# Fitting a nanobody to a YqcC-like domain-containing protein

The site on this YqcC-like domain-containing protein sets aromatic rings and prolines beside a helical stretch of charged and polar side chains. A binder has to cover the greasy surface without stripping water from polar groups that then find no partner.

Target sequence: MNTENQVRQILEDIEQAMRDEKLWHATPPEAEAFESKEPFSVDTMSAEQWLQWVLVPRMYALLEAQAPLPTRFAITPYFEVAMPEALRLLSQLQRLDDLLNIED

Starting nanobody: QVQLVQSGGGLVQAGGSLRLSCAASVRNSLIYLLGWYRQAPGKQRELVADISISGGTNYADSGKGRFTISRDNAKNTVYLQMNRLKPEDTAVYYCHAFVASSSNPDAWGQGTQVTVSS

Folding the sequences together gives this model.
Amino acid sequence: MNTENQVRQILEDIEQAMRDEKLWHATPPEAEAFESKEPFSVDTMSAEQWLQWVLVPRMYALLEAQAPLPTRFAITPYFEVAMPEALRLLSQLQRLDDLLNIED
Amino acid sequence: QVQLVQSGGGLVQAGGSLRLSCAASVRNSLIYLLGWYRQAPGKQRELVADISISGGTNYADSGKGRFTISRDNAKNTVYLQMNRLKPEDTAVYYCHAFVASSSNPDAWGQGTQVTVSS
Repeated sequence: MNTENQVRQILEDIEQAMRDEKLWHATPPEAEAFESKEPFSVDTMSAEQWLQWVLVPRMYALLEAQAPLPTRFAITPYFEVAMPEALRLLSQLQRLDDLLNIED
Repeated sequence: QVQLVQSGGGLVQAGGSLRLSCAASVRNSLIYLLGWYRQAPGKQRELVADISISGGTNYADSGKGRFTISRDNAKNTVYLQMNRLKPEDTAVYYCHAFVASSSNPDAWGQGTQVTVSS
């Protein structure tokens, strides 16, 4: 399985984990929330909002455009602090970090 | 640059069915979420149902069990099948898309009147 297909599968698994752990929301944040310049939009979004409405859509957009996926990718530590009990989600986030965090 | 064009709707007697369609015209954009909202006179626009790019669905309680949302990703088209319609379902129905990586991520259709007579 190539990297793009693995990322697609992980994104689907992230959505399912978020739904199962009641972290998936029906409505997006207000438009102003998307103007944040802070890492993880910490000033305007919760961790689950950023994941659902910023990261996941961004990854799908990169895949659709056949654009380079990010390297040096490590988001799991943020979520380990924000939601330590979300074990299924954290497992999927670690899969994504491992896949995209290219050594060297 | 997403444009949403709706079809379907109209007048139906209580107990009847309607199918709404919404086709998205996209240029170099990903439609992350597609859905339907409705607005009755004097009320705020409310979610009816949405469907994610992976096929996950969410339904508002008002239509749960009677309404079914589906999408055809190849055609960028979303459908709402509405069964056992009630006069309370009378509203203007709007197609909605959340477009990834956009400074204005929300796109809306023109609205389709649904009128359910008793």

Residues are numbered sequentially along each chain, without antibody-specific numbering. All structures and effects on binding here come from computation, and none from experiment. Each variant edits the nanobody, mostly in its binding loops (CDR1 to CDR3), and is compared with the reference, the best design up to that point.

## 1. L30G, G56R and F98W

Relative to the reference, these edits make the predicted interaction with the target much weaker. Before editing, L30 in CDR1 rests against target Y60, A61 and E64, the backbone of G56 in CDR2 hydrogen-bonds to target R19, and F98 in CDR3 lies against target P28, F34 and W53. The variant has no reliable modelled placement, and the loss cannot be assigned to one edit.

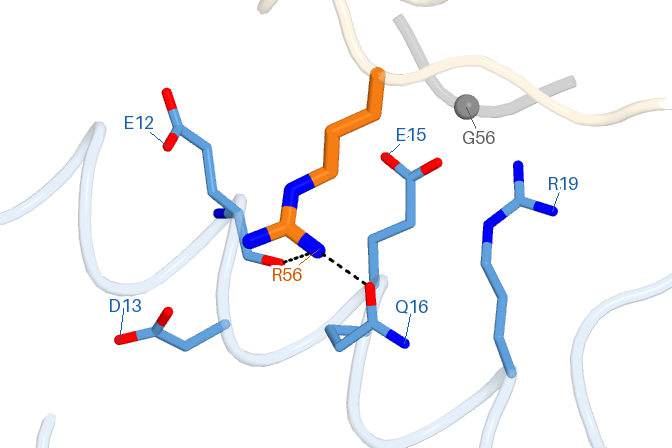
G56R near target E12, D13, E15, Q16 and R19, with the old side chain gray, the new one orange and the target blue. Throughout, dashed lines are the polar contacts of just the one model drawn; the discussion ignores those that don't recur across predictions.

## 2. G56Y

Predicted binding under G56Y is severely impaired. A large ring replaces the glycine whose backbone bonds to target R19. The resulting complex is too uncertain to show where the ring goes, so the contacts leave this loss unexplained.

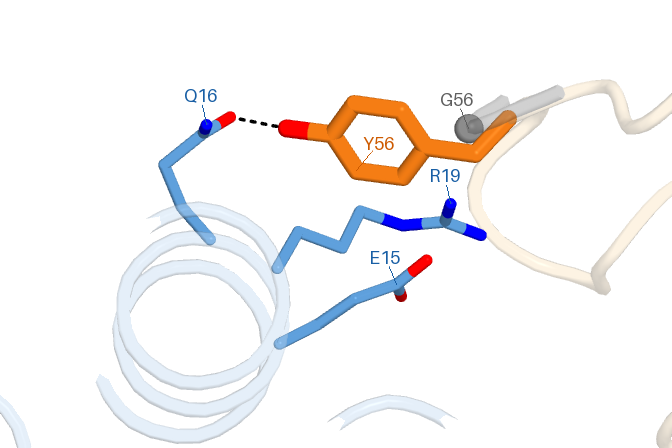
G56Y beside target E15, Q16 and R19.

## 3. Y32K

Let's talk about Y32K. It is predicted to hurt binding badly. Y32 in CDR1 hydrogen-bonds to the backbone of target Q52 and nestles among target W53, V56, P57 and Y60. A flexible, charged lysine probably cannot replace that ring, and no dependable binding mode emerges.

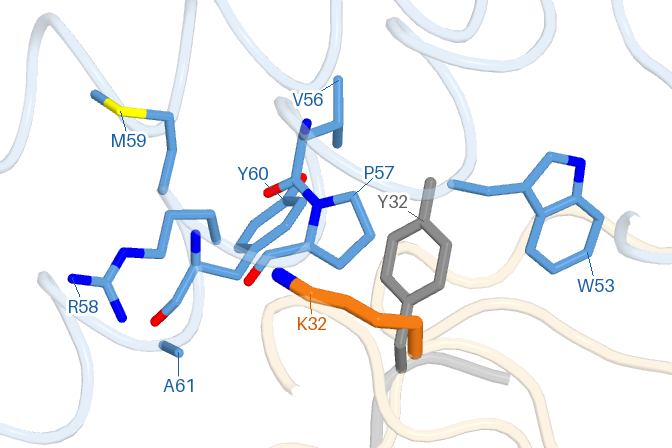
Y32K laid onto the earlier design's pose, with target W53 and V56 through A61.

## 4. D50Y, T57L and S101N

Together these edits make the computed interaction far weaker. In CDR2, D50 grazes target A26 and the T57 backbone bonds to target R19, while S101 in CDR3 brushes target R58 and A61. All three side chains grow, so crowding is possible, but the structure is too uncertain to confirm it.

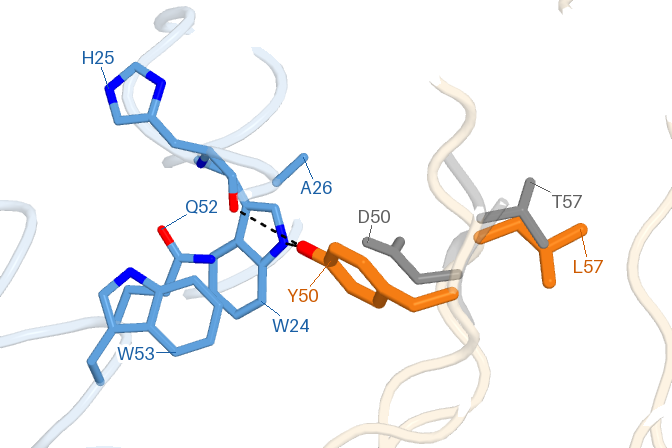
D50Y and T57L with target W24, H25, A26, Q52 and W53.

## 5. S52L, I53L and F98I

Modelled binding under this combination is greatly impaired. In CDR2, S52L removes a hydroxyl bonded to target E15, and I53L reshapes the side chain against target Y60. F98I takes away the ring beside target F34 and W53. Any of these could explain why the nanobody finds no convincing position.

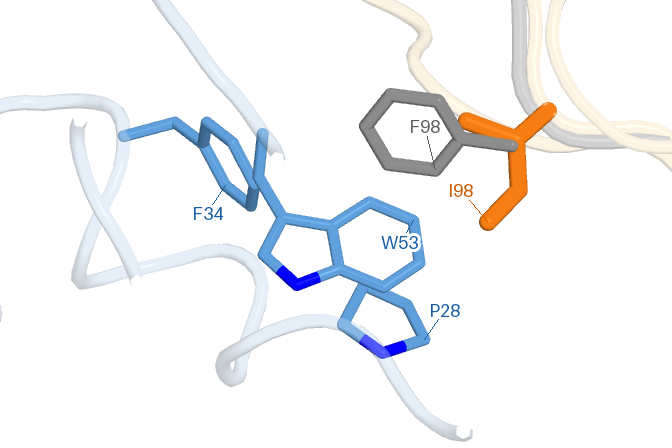
F98I laid onto the earlier design's pose, with target P28, F34 and W53.

## 6. Y32W, S54N and D106V

These edits are expected to hurt binding considerably. Tryptophan keeps position 32 aromatic but lacks tyrosine's hydroxyl. S54N alters a CDR2 hydrogen-bond partner of target E15, and D106V removes a CDR3 charge at the fringe of target P28. With no trustworthy complex, their effects cannot be separated.

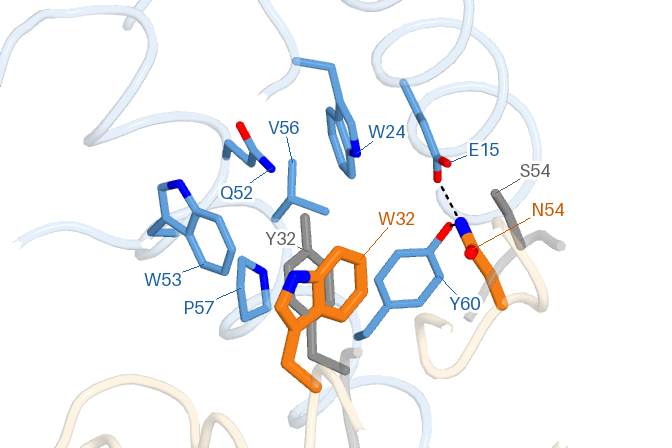
Y32W and S54N with target E15, W24, Q52, W53, V56, P57 and Y60.

## 7. Y32R, S54T and F98L

Against the reference, this trio makes the predicted interaction much weaker. Threonine keeps a hydroxyl to offer target E15, but both rings flanking target W53 disappear. Their loss is a plausible cause, although the variant's placement is unresolved.

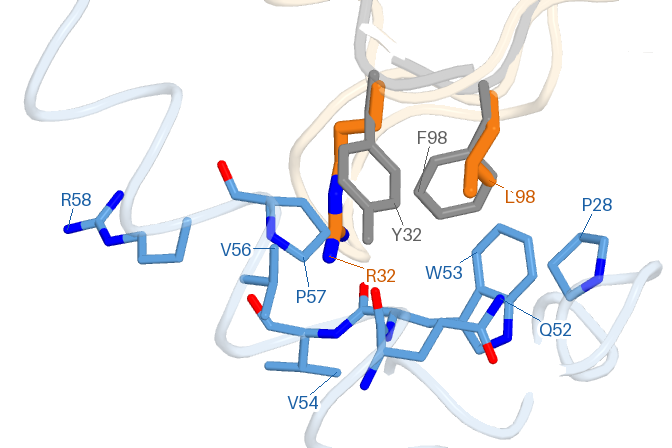
Y32R and F98L laid onto the earlier design's pose, with target P28, Q52, W53, V54, V56, P57 and R58.

## 8. Y32G

Computed binding under Y32G is sharply impaired, and no clear binding mode remains. Glycine adds neither bulk nor charge, which suggests that tyrosine's own contribution matters: its cover over target W53, V56, P57 and Y60 and its bond to target Q52.

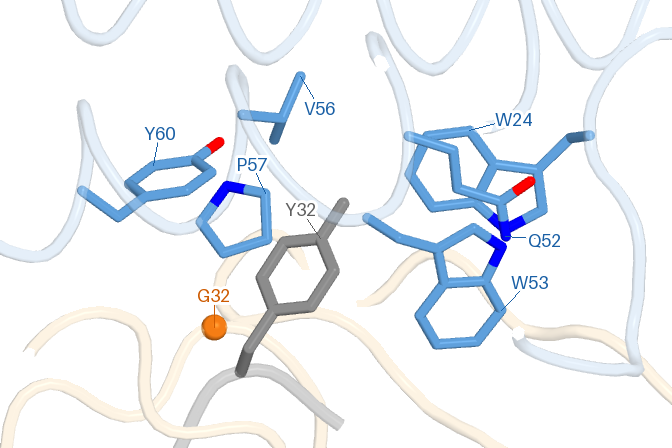
Y32G with target W24, Q52, W53, V56, P57 and Y60.

## 9. S101R

Consider S101R. It is predicted to hurt binding greatly. The serine only skims target R58 and A61, so there is little contact to lose. A long, positive side chain might crowd this edge or be repelled by target R58, but the model is too unsure to tell.

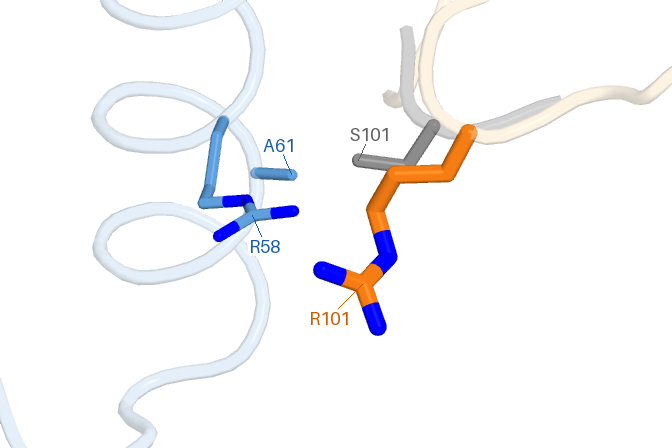
S101R near target R58 and A61.

## 10. Y32V, F98I and S101Y

These edits make the modelled interaction far weaker. Smaller branched side chains replace both rings beside target W53, while position 101 gains a ring near target R58. No credible complex results, consistent with the earlier losses at these positions.

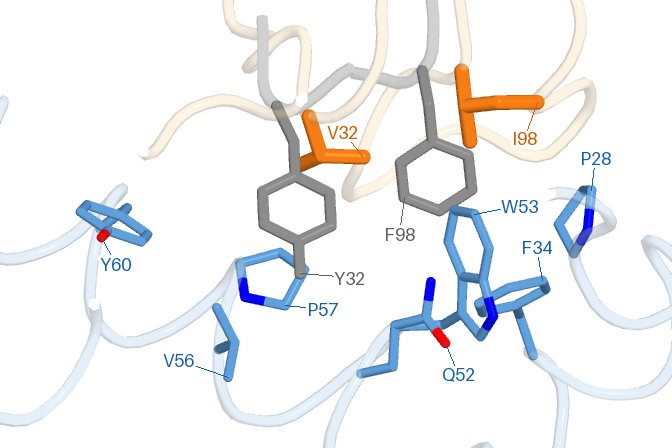
Y32V and F98I with target P28, F34, Q52, W53, V56, P57 and Y60.

## 11. S52T, G56R and S101D

Predicted binding under this set is heavily impaired. S52T adds a methyl group beside the bond to target E15, and G56R places a positive charge near target R19. Aspartate at 101 could in principle attract target R58, but the variant never settles into a reliable position, and the cause stays open.

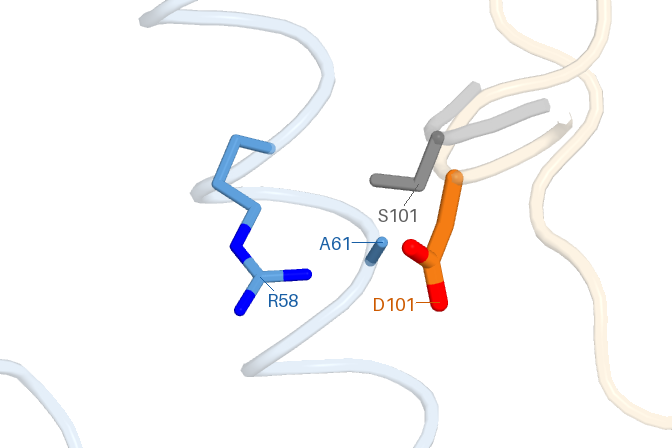
S101D laid onto the earlier design's pose, with target R58 and A61.

## 12. G56Y, A100V and D106E

Let's talk about these three edits. They are predicted to help binding, and they become part of the reference. Y56 lies along target E15, Q16 and R19 and hydrogen-bonds to Q16, although binder T57 loses its backbone bond to target R19. In CDR3, V100 keeps alanine's contact with target P57 and also reaches A61, while the longer E106 sits more fully against target P28.

Broader surface contact may account for the gain. G56Y alone gave a large predicted loss in variant 2, so its effect seems to depend on the accompanying edits.

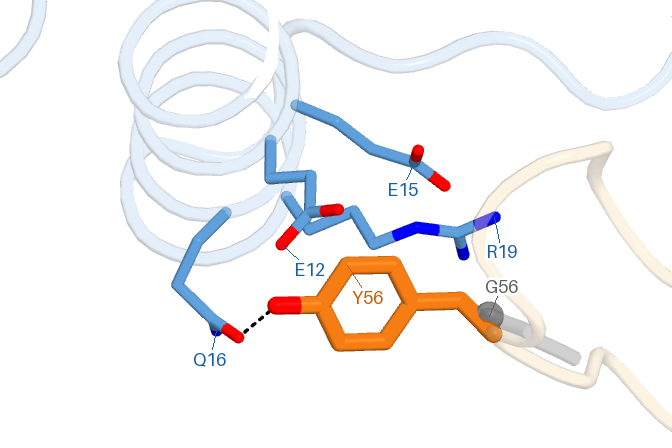
G56Y with target E12, E15, Q16 and R19.

## 13. P105R

Relative to the new reference, P105R makes the computed interaction stronger, and it is carried forward. This CDR3 position touches target F34 both before and after, so the contact pattern does not explain the gain. Arginine may suit the aromatic ring, or removing proline may relax the loop.

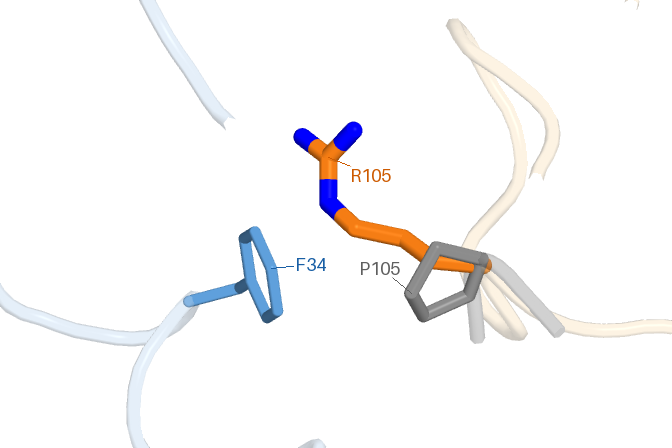
P105R beside target F34.

## 14. D50W, S101D and N104D

Expected binding under these edits is greatly impaired. D50W puts a bulky ring where aspartate just reaches target A26. The other edits add negative charge at CDR3 positions with no lasting target contact in the reference. Crowding or a disturbed loop could be responsible, but the predicted complex is unreliable.

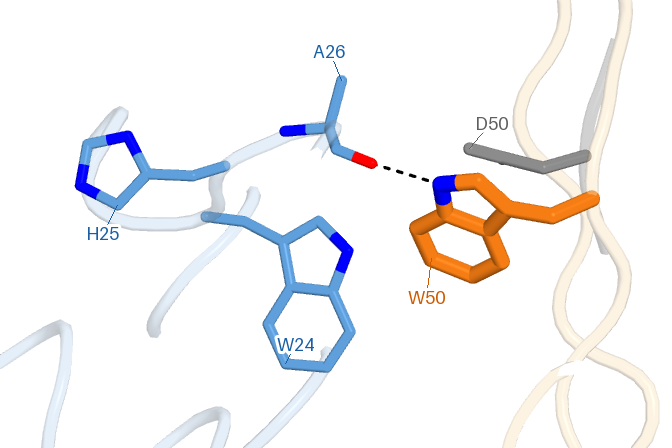
D50W near target W24, H25 and A26.

## 15. S54K, F98W and E106V

This combination is predicted to hurt binding badly, leaving no well-defined placement. Lysine could pair with target E15, but it removes the hydroxyl already bonded there. Tryptophan enlarges the ring fitted against target P28, F34 and W53, and valine shortens a side chain now only lightly touching P28. No edit is isolated as the cause.

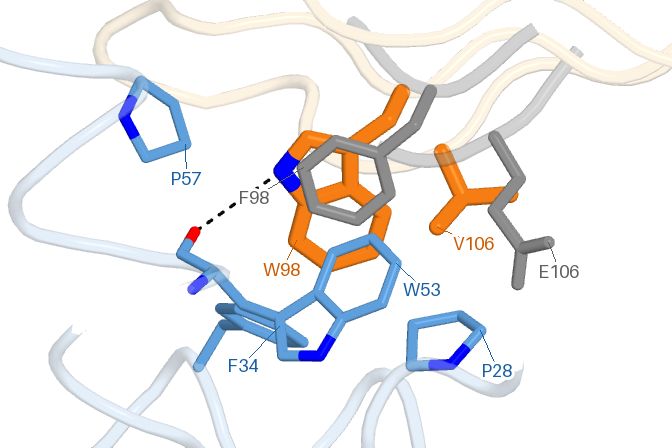
F98W and E106V with target P28, F34, W53 and P57.

## 16. S52M, V100W and E106D

Compared with the reference, these edits make the modelled interaction much weaker. Methionine lacks the hydroxyl that S52 offers target E15, tryptophan may be too large for valine's place against target P57, and aspartate has less reach toward target P28. The structure is too doubtful to decide among these explanations.

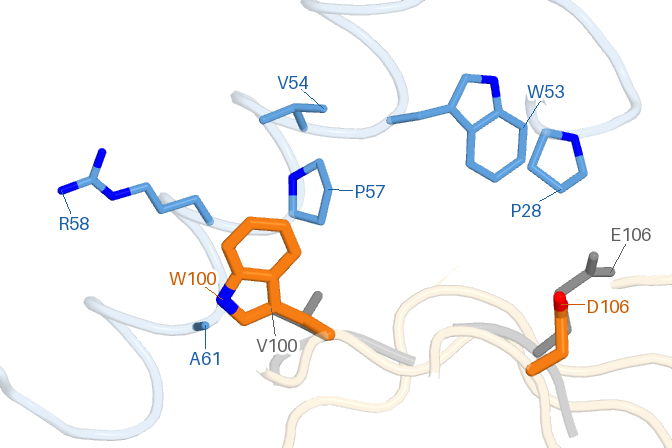
V100W and E106D with target P28, W53, V54, P57, R58 and A61.

## 17. L33S

Predicted binding under L33S is improved, and the edit joins the reference. Leucine at this CDR1 position presses against target W53, whereas serine hardly reaches it. Meanwhile, binder Y32 gains contact with target W24. Removing bulk may let the neighbouring residues settle better, outweighing the lost hydrophobic contact.

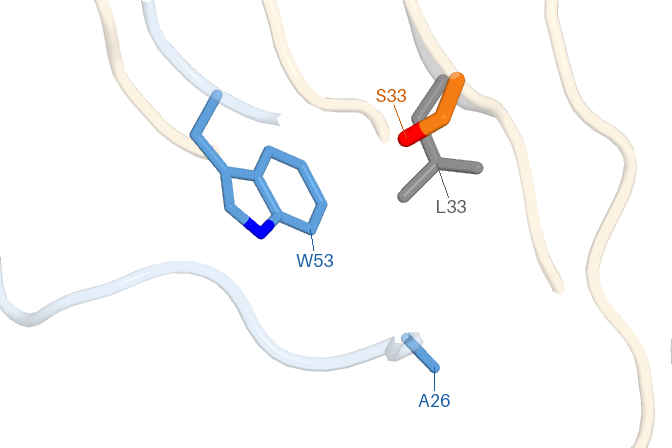
L33S with target A26 and W53.

## 18. Y56S, V100A and E106N

Now take these three edits. They are expected to hurt binding, so the reference stands. Y56 leans on target R19, while serine only brushes E15 and R19. A100 still meets target P57, but N106 largely withdraws from target P28, and binder Y32 loses target W24. Thinner contact across several positions probably explains the decline.

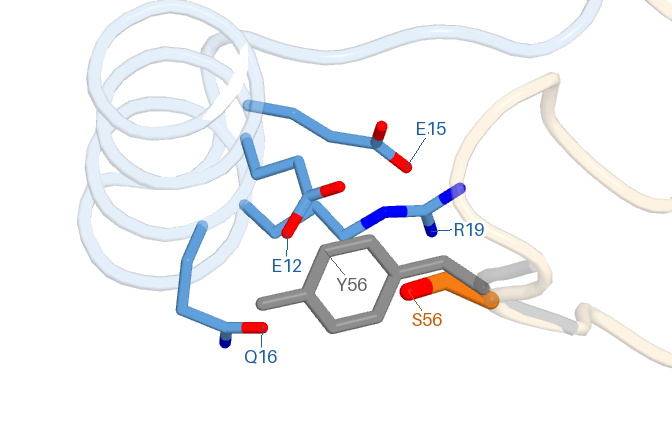
Y56S with target E12, E15, Q16 and R19.

## 19. S33G, S54T and Y56R

Relative to the reference, these edits make the predicted interaction stronger, and all are kept. Where tyrosine rested on target R19, R56 stretches along E12, E15, Q16 and R19, forming a salt bridge with E12 and a hydrogen bond to Q16. T54 retains serine's contact with target E12 and bond to E15, and fits more closely against E15. G33 gives up the faint contact with target W53, and binder Y32 loses target W24.

The new polar contacts plausibly outweigh repulsion between binder R56 and target R19, though no edit is isolated. Both R56 and T54 appeared in earlier losing combinations, so context appears to matter.

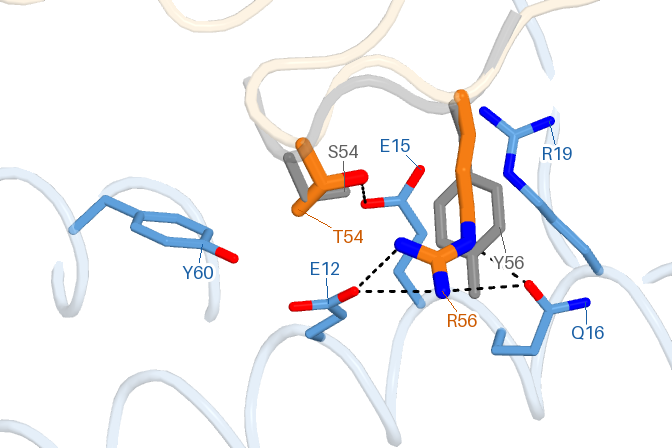
Y56R and S54T with target E12, E15, Q16, R19 and Y60.

## What this target wants from a binder

Variant 19 is the best design overall, with a confidently modelled interface and far better predicted binding than the start. Its net edits are L33G, S54T, G56R, A100V, P105R and D106E.

Final nanobody: QVQLVQSGGGLVQAGGSLRLSCAASVRNSLIYGLGWYRQAPGKQRELVADISITGRTNYADSGKGRFTISRDNAKNTVYLQMNRLKPEDTAVYYCHAFVVSSSNREAWGQGTQVTVSS

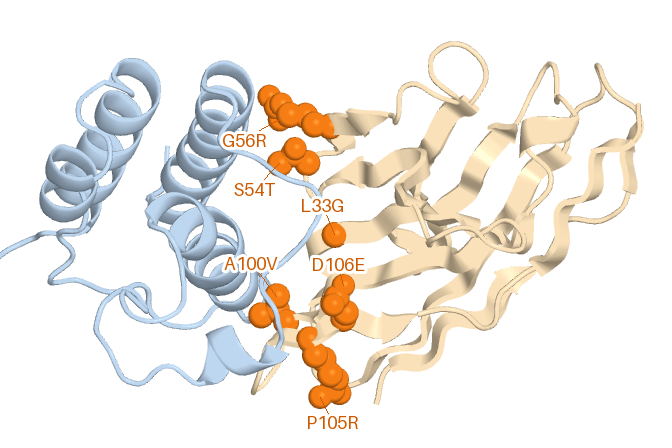
The whole final complex, with the target pale blue, the binder pale orange and side chains that differ from the start as orange spheres.

The predictions favor an aromatic core: binder Y32 against target W53, V56, P57 and Y60, with its bond to the Q52 backbone, and binder F98 against target P28, F34 and W53. Every variant replacing either does much worse, although only Y32 is tested alone. Around them, moderate hydrophobic side chains at binder 30, 53 and 100 cover target P57, Y60 and A61, and binder N104 bonds to the target W53 backbone.

On the polar side, the predictions favor small hydroxyl side chains at binder 52 and 54 for target E15. In the final background, they also favor arginine at 56, long enough to reach target E12 and Q16. Elsewhere they prefer a small residue at 33, arginine over proline at 105 and, less certainly, glutamate at 106 against target P28.

They argue against removing the core rings, losing the hydroxyls that serve target E15, or placing arginine at binder 101. Large aromatics at binder 50 and 100 also look unfavorable, though they appear only in combinations. Position 56 calls for care, since the same residue appears in both predicted gains and predicted losses, depending on the rest of the nanobody.